Designing a minibinder against a Vitreoscilla chagasin family inhibitor

The target was a putative chagasin family peptidase inhibitor I42 from Vitreoscilla.

Target sequence: MKFVNRLAVLTLATVAASQAYAADDAKCPQTMKVGDTFEVSLETNASTGFQWQIHEKTDNVTVVSNRIQSSPSDSNMPLVGVPSQQLWVFKADAAGHAKIQLVYVRSWEADQVAKQWVCQNTITG

Starting binder sequence: NKELETFMRFMRRQMRLGALSMEEFEDHMEHFMRRLERKGLEELFPELKELREEYEEYYYRNN

In silico complex, binder last:
């Protein structure tokens, strides 16, 4: 039986994780109550093809909206070449552990994660 | 085409996560179609039609 070879391969595969820069999680609330919403604004530049997308989300959190907005300096006239903000709004639907992981990727090369944002907290009734 | 395979796998995963609105689907399609145009690969657009049909089935099943 060749069980040793399979274990060694699995071990090596788990060590070779992709590198990504962690985003500031100061915007992740430590706790939420059922019914709460919270917003996170993340810098994006759509001209590069990168967009923030959900990598993982627990079932007790719902995406209310995901929109790209202009720079805060001029909300009525987007400026060419200026980074935009991608605004995510989430809602706490049920008590329990909550996790949201966003990754900044191009959808045609989604294994190339440039940035990530991770929020974990507890939703209470 | 490797990028097409990656894009379709990515989009199908987003559908499974329940986090892909019609607006987001169209934004991803637009960006990738523009990339294919810049590379002269419009011949791949019919394969994206199949993905759009999959999204329509997903949308109606969940709405």
């Amino acid at each position: 039986m060749k069980f040793v070879n399979r274990l060694a391969v699995l071990t090596l595969a788990t060590v070779a994780a992709s590198q990504a820069y962690a985003a500031d999680d100061a915007k992740c609330p430590q706790t939420m109550k059922v019914g709460d919403t919270f917003e996170v604004s993340l810098e994006t530049n759509a001209s590069t093809g990168f967009q923030w997308q959900i990598h993982e989300k627990t079932d007790n959190v719902t995406v209310v909206s995901n929109r790209i907005q202009s720079s805060p300096s001029d909300s009525n006239m987007p400026l060419v070449g200026v980074p935009s903000q991608q605004l995510w709004v989430f809602k706490a639907d049920a008590a329990g552990h909550a996790k949201i992981q966003l990754v900044y990727v191009r959808s045609w090369e989604a294994d190339q994660v440039a940035k990530q944002w991770v929020c974990q907290n507890t939703i209470t009734g | 085409n490797k990028e097409l395979e990656t894009f379709m796998r990515f989009m199908r995963r987003q559908m499974r996560l329940g986090a892909l609105s019609m607006e987001e689907f169209e934004d991803h399609m637009e960006h990738f179609m523009r990339r294919l145009e810049r590379k002269g690969l419009e011949e791949l657009f019919p394969e994206l039609k199949e993905l759009r049909e999959e999204y329509e089935e997903y949308y109606y099943r969940n709405n």

All structures and binding effects described here came from computation, and none was measured.

We began with two replacements in the binder, phenylalanine 7 to tryptophan and phenylalanine 32 to glutamate. The variant ranked far lower than its parent, the best design so far. Both phenylalanines had rested against the target's Trp108, one from each of the first two helices, and Phe7 also touched the target's Ser107. No reliable complex emerged, perhaps because a larger ring and a new charge suited that indole poorly.

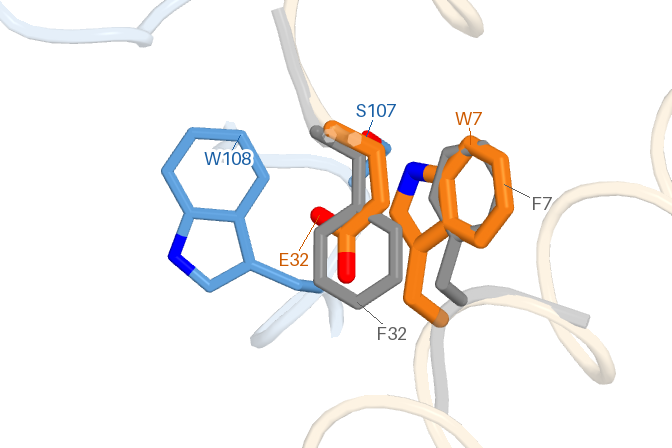
Phenylalanine 7 to tryptophan and phenylalanine 32 to glutamate, overlaid on the parent's pose near target Ser107 and Trp108, with old side chains gray, new ones orange and target residues blue. In every panel, a dashed line is a polar contact in that particular model; the discussion ignores those that don't recur across predictions.

The second step changed threonine 6 to methionine and phenylalanine 7 to serine. Predicted affinity fell sharply. In the parent, these neighbors together covered the target's Ser107, Trp108 and Glu109. The variant's placement was too uncertain to show new contacts or separate the two effects.

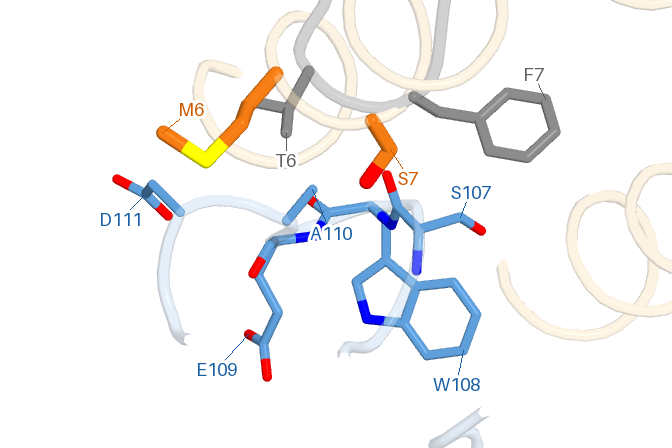
Threonine 6 to methionine and phenylalanine 7 to serine, overlaid on the parent's pose near target Ser107 to Asp111.

Next came glutamate 3 to leucine with arginine 13 to methionine, and the predicted effect was strongly negative. Glu3 had lain against the target's Trp108, while Arg13 hydrogen-bonded to the backbone of its His55. Removing the like-charge pairing of Glu3 with the target's Glu109 might have seemed useful, but the variant found no convincing way to sit.

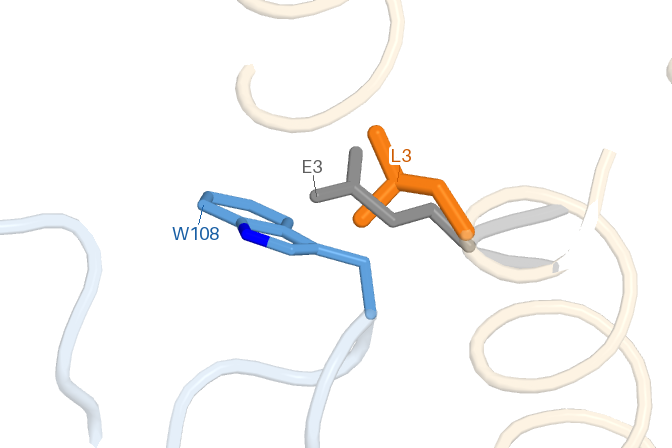
Glutamate 3 to leucine, overlaid on the parent's pose beside target Trp108.

In the second helix, we then changed glutamate 24 to glutamine and histidine 28 to asparagine. This design ranked higher and became the parent. Gln24 kept the hydrogen bond to the target's Asn66 and added bonds to its Gln51 and Trp52 backbone. Asn28 kept histidine's bond to the target's Gln53 and also reached Ser107. Amides both donate and accept hydrogen bonds, which probably suited this amide-rich surface. Nearby, the binder's Ser21 and Glu23 gained bonds to the target backbone.

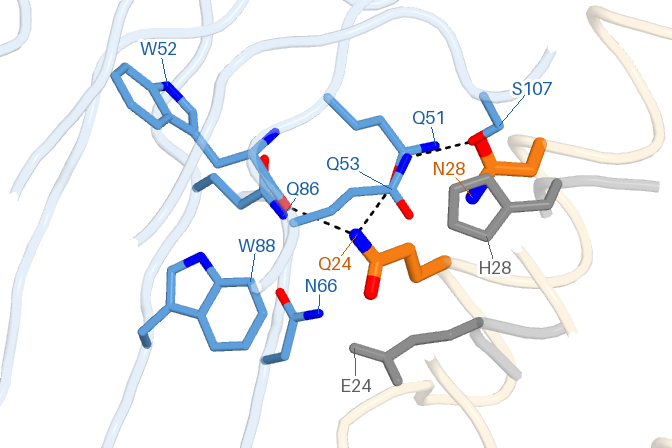
Glutamate 24 to glutamine and histidine 28 to asparagine, with target Gln51, Trp52, Gln53, Asn66 and Ser107.

The following step took glutamate 5 to aspartate and glutamine 24 to isoleucine. Predicted affinity rose substantially, and both replacements were carried forward. Position 5 had no lasting target contact in either form, so position 24 was the likelier cause, though it was not tested alone. Isoleucine gave up glutamine's hydrogen bonds and nestled against the target's Gln51, Asn66, Arg67 and Ile68. Even polar residues offer carbon surfaces, and a compact hydrophobic side chain apparently used them well.

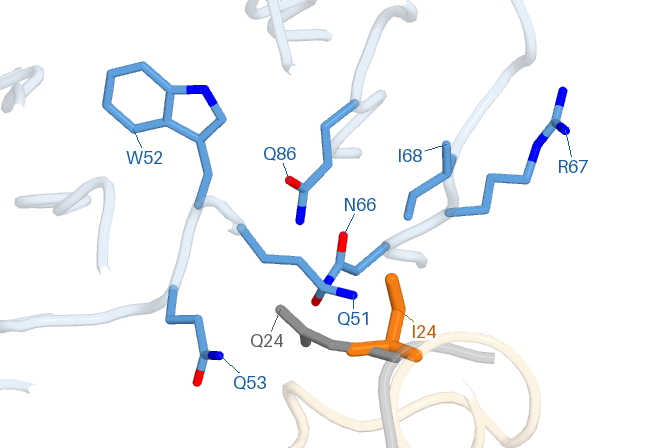
Glutamine 24 to isoleucine, with target Gln51, Asn66, Arg67 and Ile68.

Leucine 17 to asparagine, paired with arginine 35 to glutamine, was expected to hurt. Position 17 still touched the target's Ile54, and position 35 its Trp108, but the binder's Arg13 lost a bond to the Ile54 backbone. A polar amide may have been a poorer partner for isoleucine than leucine was. The parent stayed.

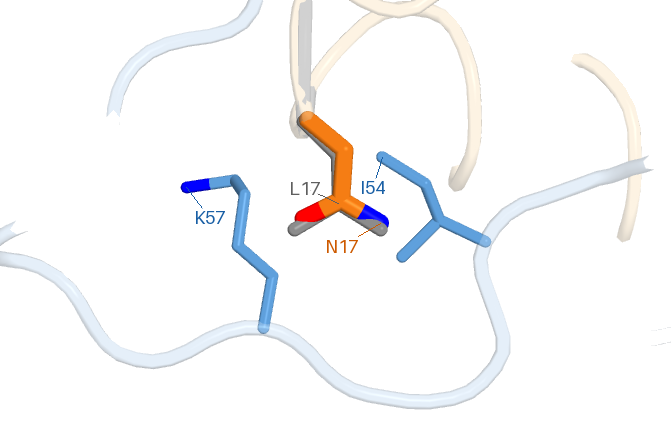
Leucine 17 to asparagine, with target Ile54 and Lys57.

With phenylalanine 7 to glutamine and methionine 11 to isoleucine, the ranking was essentially unchanged, so neither was kept. Gln7 remained against the target's Trp108 and formed hydrogen bonds to that residue's backbone and to Ser107. Position 11 only grazed Ser107, as before. The new bonds may have offset the missing ring and the bonds that the binder's Asn28 lost to the target's Gln51 and Gln53.

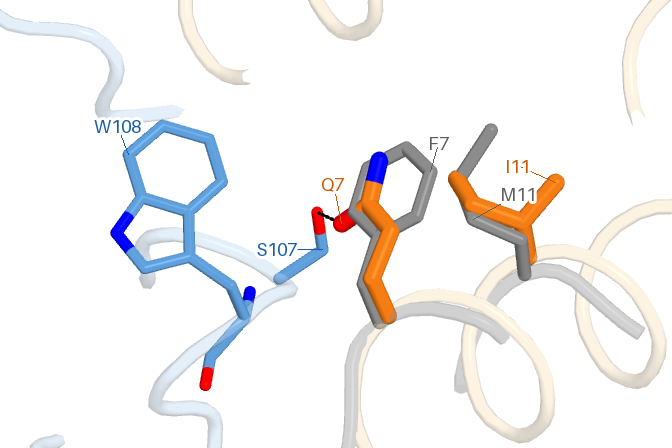
Phenylalanine 7 to glutamine and methionine 11 to isoleucine, with target Ser107 and Trp108.

We next tried phenylalanine 7 to tyrosine and asparagine 28 to tryptophan, which ranked much lower. Tyr7 touched the target's Ser107 but no longer its Trp108. Asn28 had bonded to the target's Gln51, Gln53 and Ser107, whereas tryptophan merely leaned on Gln51. A bulky ring seemed ill suited to that polar junction, although tyrosine may have shared the cost.

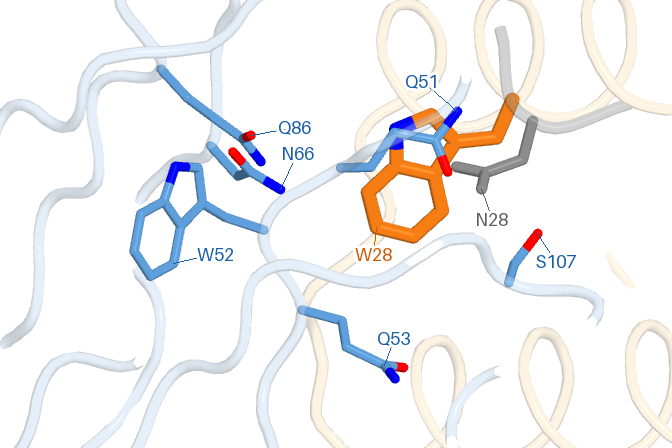
Asparagine 28 to tryptophan, with target Gln51, Gln53 and Ser107.

For phenylalanine 10 to valine with glutamate 23 to glutamine, the predicted effect was positive, giving us a new parent. Phe10 had spanned the target's Gln53, Val105, Ser107 and Ala110, while valine touched only Ser107. Gln23 retained the bond to the target's Ile68 backbone and now lay against Arg67 and Ile68. The binder's Gln14 also gained a bond to the target's Gln53, as Asn28 lost one. The smaller valine may have let the helices settle differently, but neither replacement could be credited alone.

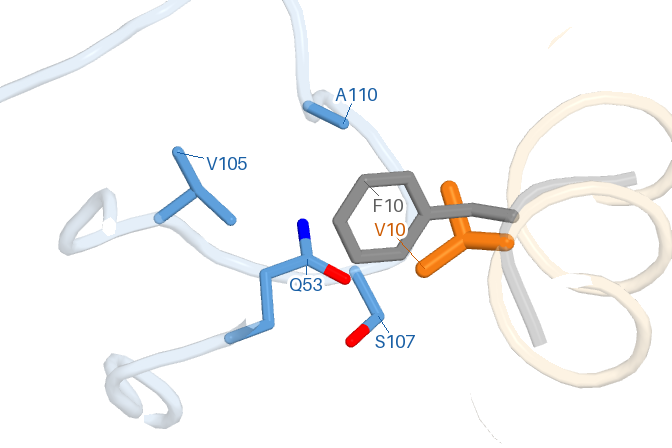
Phenylalanine 10 to valine, with target Gln53, Val105, Ser107 and Ala110.

Then we changed histidine 31 to glutamine and phenylalanine 32 to proline. Predicted affinity fell. His31 had bonded to the target's Ala46 backbone and touched Gly49 and Trp108, and glutamine kept only the Trp108 contact. Pro32 lost phenylalanine's hold on Trp108. Because proline lacks a backbone amide hydrogen, it may also have distorted the helix.

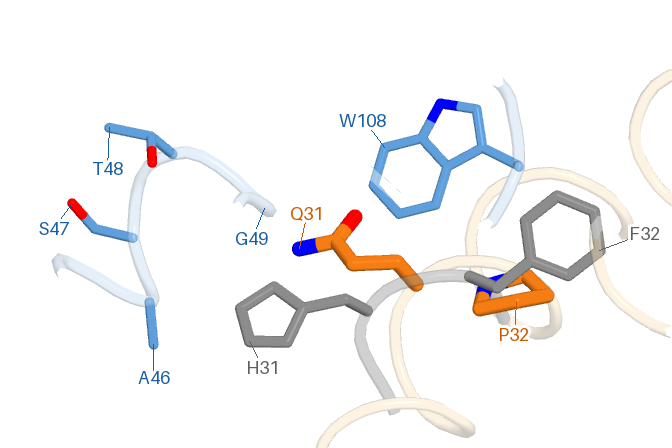
Histidine 31 to glutamine and phenylalanine 32 to proline, with target Ala46, Gly49 and Trp108.

Phenylalanine 7 to asparagine, together with methionine 11 to isoleucine, left predicted affinity about level. Asn7 preserved the contacts with the target's Ser107 and Trp108, and Ile11 settled against Ser107. As with glutamine earlier, position 7 could do without a ring, at least alongside Ile11. We kept the parent.

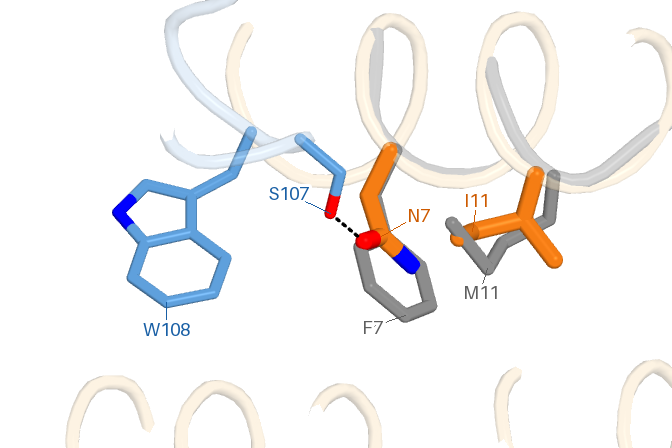
Phenylalanine 7 to asparagine and methionine 11 to isoleucine, with target Ser107 and Trp108.

Another step combined aspartate 27 to glutamine with histidine 31 to glutamine. It was expected neither to help nor to hurt, and was not adopted. Position 27 exchanged a hydrogen bond to the target's Gln51 for simple contact. This time Gln31 reproduced histidine's contacts with the target's Ala46, Gly49 and Trp108, suggesting that proline had caused the earlier decline.

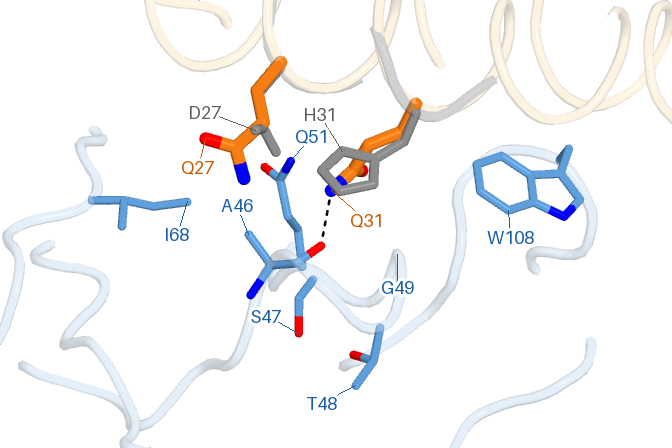
Aspartate 27 to glutamine and histidine 31 to glutamine, with target Ala46, Gly49, Gln51 and Trp108.

In the loop between the first two helices, we changed glycine 18 to phenylalanine and alanine 19 to threonine. The design ranked far lower. Gly18 had only brushed the target's Val63, but Ala19 was tucked against its Ile54 and Trp88, with a backbone hydrogen bond to Asn66. The variant had no dependable pose, possibly because this turn needed glycine's flexibility or alanine's small size.

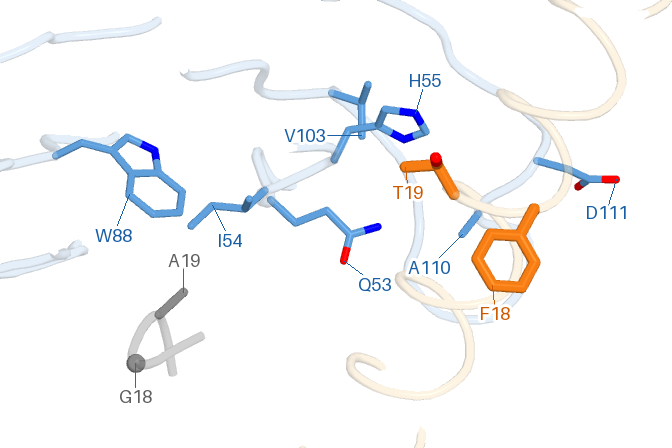
Glycine 18 to phenylalanine and alanine 19 to threonine, overlaid on the parent's pose near target Ile54, His55 and Trp88.

Arginine 13 to tryptophan with isoleucine 24 to tryptophan was expected to hurt considerably. Trp13 lay against the target's His55 without arginine's bonds to the Ile54 and His55 backbone. Trp24 gained contact with the target's Gln53 and a bond to its Trp52 backbone, but left Arg67 and Ile68. The large ring probably fitted isoleucine's site poorly, though either replacement could have contributed.

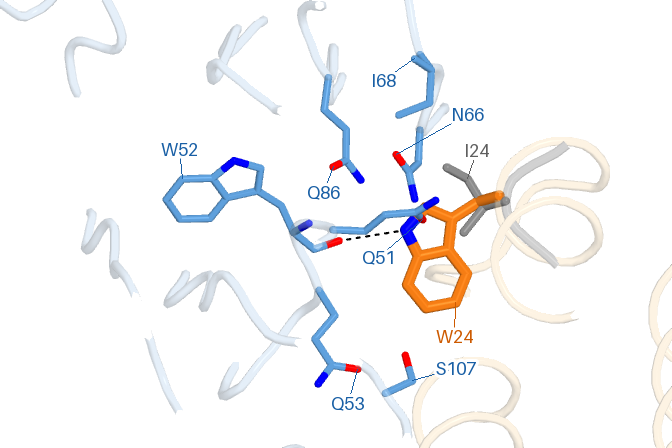
Isoleucine 24 to tryptophan, with target Gln51, Trp52, Gln53, Asn66 and Ile68.

When we changed arginine 13 to tyrosine and arginine 35 to phenylalanine, the predicted effect was neutral and the parent stood. Tyr13 still bonded to the target's His55 backbone, though no longer to Ile54, and Phe35 took over the contact with its Trp108. Neither site appeared to need a positive charge.

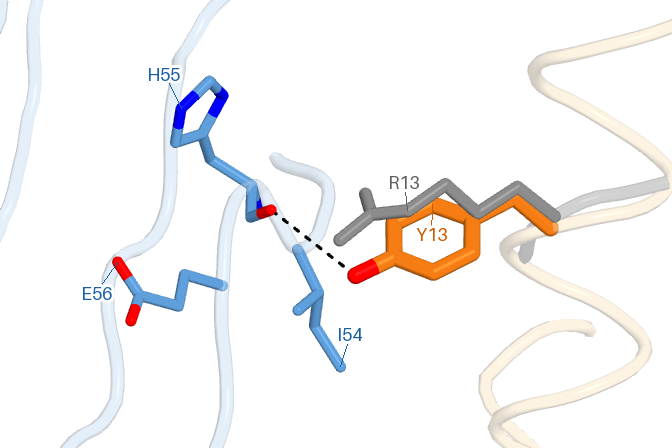
Arginine 13 to tyrosine, with target Ile54, His55 and Glu56.

Isoleucine 24 to leucine and arginine 35 to lysine ranked about even with the parent and were set aside. Leucine held on to the target's Gln51, Asn66 and Ile68, losing Arg67 but adding a backbone bond to Gln51. Lysine lay against the target's Trp108 as arginine had. Similar size and chemistry plausibly made both swaps tolerable.

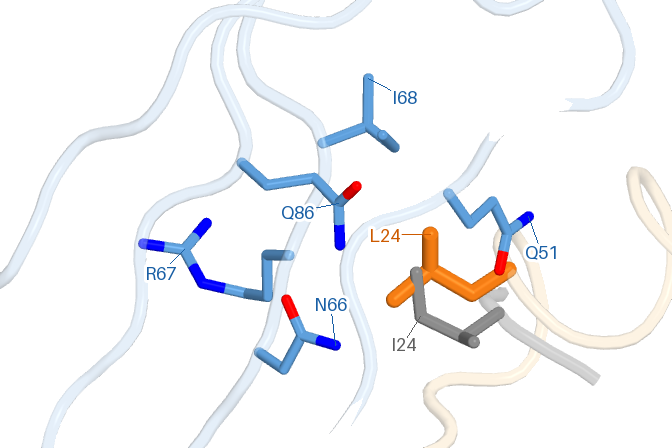
Isoleucine 24 to leucine, with target Gln51, Asn66, Arg67 and Ile68.

We then took glutamine 14 to alanine and phenylalanine 32 to alanine. Predicted affinity fell steeply. Gln14 had hydrogen-bonded to the target's Gln53 and Ile54 backbone, whereas alanine scarcely reached Ile54. Ala32 still touched the target's Trp108, but offered much less surface than a ring. Both losses may have mattered.

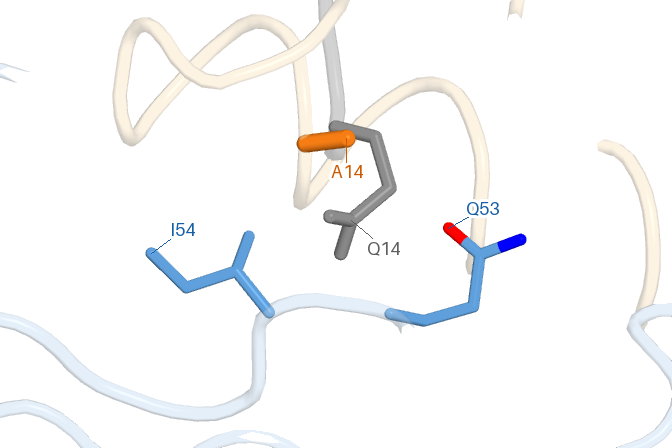
Glutamine 14 to alanine, with target Gln53 and Ile54.

Arginine 13 to asparagine with aspartate 27 to serine made little difference to the ranking, so we retained the parent. The shorter side chains gave up hydrogen bonds to the target's Ile54 and His55 backbone and to its Gln51, respectively. Those bonds were apparently dispensable, so their loss alone was unlikely to explain the earlier declines with methionine or tryptophan at position 13.

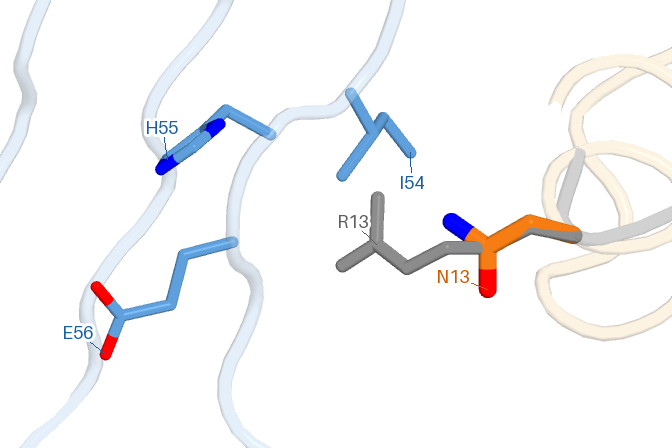
Arginine 13 to asparagine, with target Ile54, His55 and Glu56.

For glutamate 3 to aspartate with serine 21 to valine, the predicted effect was heavily negative. Glu3 had touched the target's Trp108, and Ser21, in the binder's loop, had bonded to the target's Asn66 backbone. Aspartate has less reach and valine has no hydroxyl, but without a trustworthy pose the cause remained open.

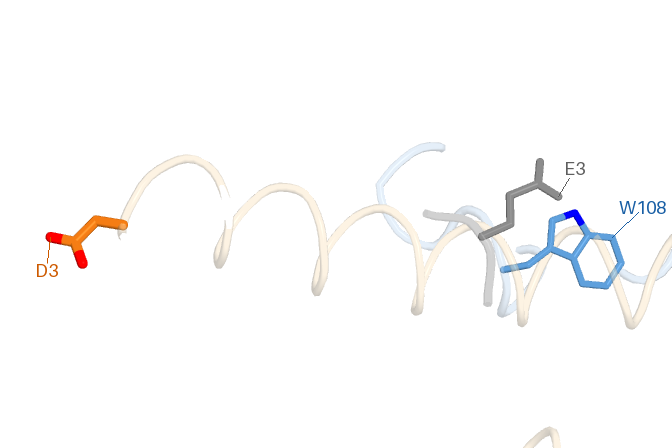
Glutamate 3 to aspartate, overlaid on the parent's pose beside target Trp108.

The best design overall was therefore the parent established in the ninth step. It carried Asp5, Val10, Gln23, Ile24 and Asn28, ranked far higher than the start, and had a confidently predicted interface.

Final binder sequence: NKELDTFMRVMRRQMRLGALSMQIFEDNMEHFMRRLERKGLEELFPELKELREEYEEYYYRNN

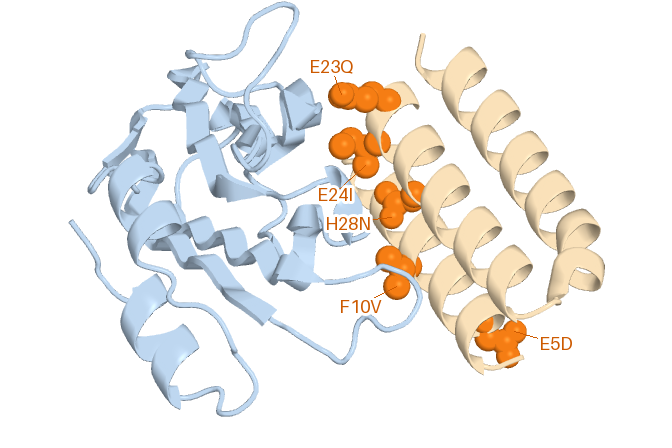
The whole final complex, with the target pale blue, the binder pale orange and side chains that differ from the start as orange spheres.

For this target, the predictions favored a medium-sized aliphatic side chain at binder position 24, isoleucine or leucine, against the target's Gln51, Asn66 and Ile68, with glutamine beside it at 23. They favored amides at binder positions 14 and 28 to hydrogen-bond along the target's Gln51, Gln53, Ile54 and Ser107, and accepted a small valine at 10. Around the target's Trp108, they favored keeping the binder's Phe32 and Glu3, with phenylalanine or an amide at 7 and histidine or glutamine at 31. Binder positions 13, 27 and 35 allowed more variety.

The predictions argued against tryptophan at binder positions 7, 13, 24 or 28, serine or tyrosine at 7, asparagine at 17, alanine at 14, and glutamate, proline or alanine at 32. They also favored leaving the binder's Gly18, Ala19 and Ser21 intact in the loop. Since every replacement came with a partner, each of these preferences remained an inference.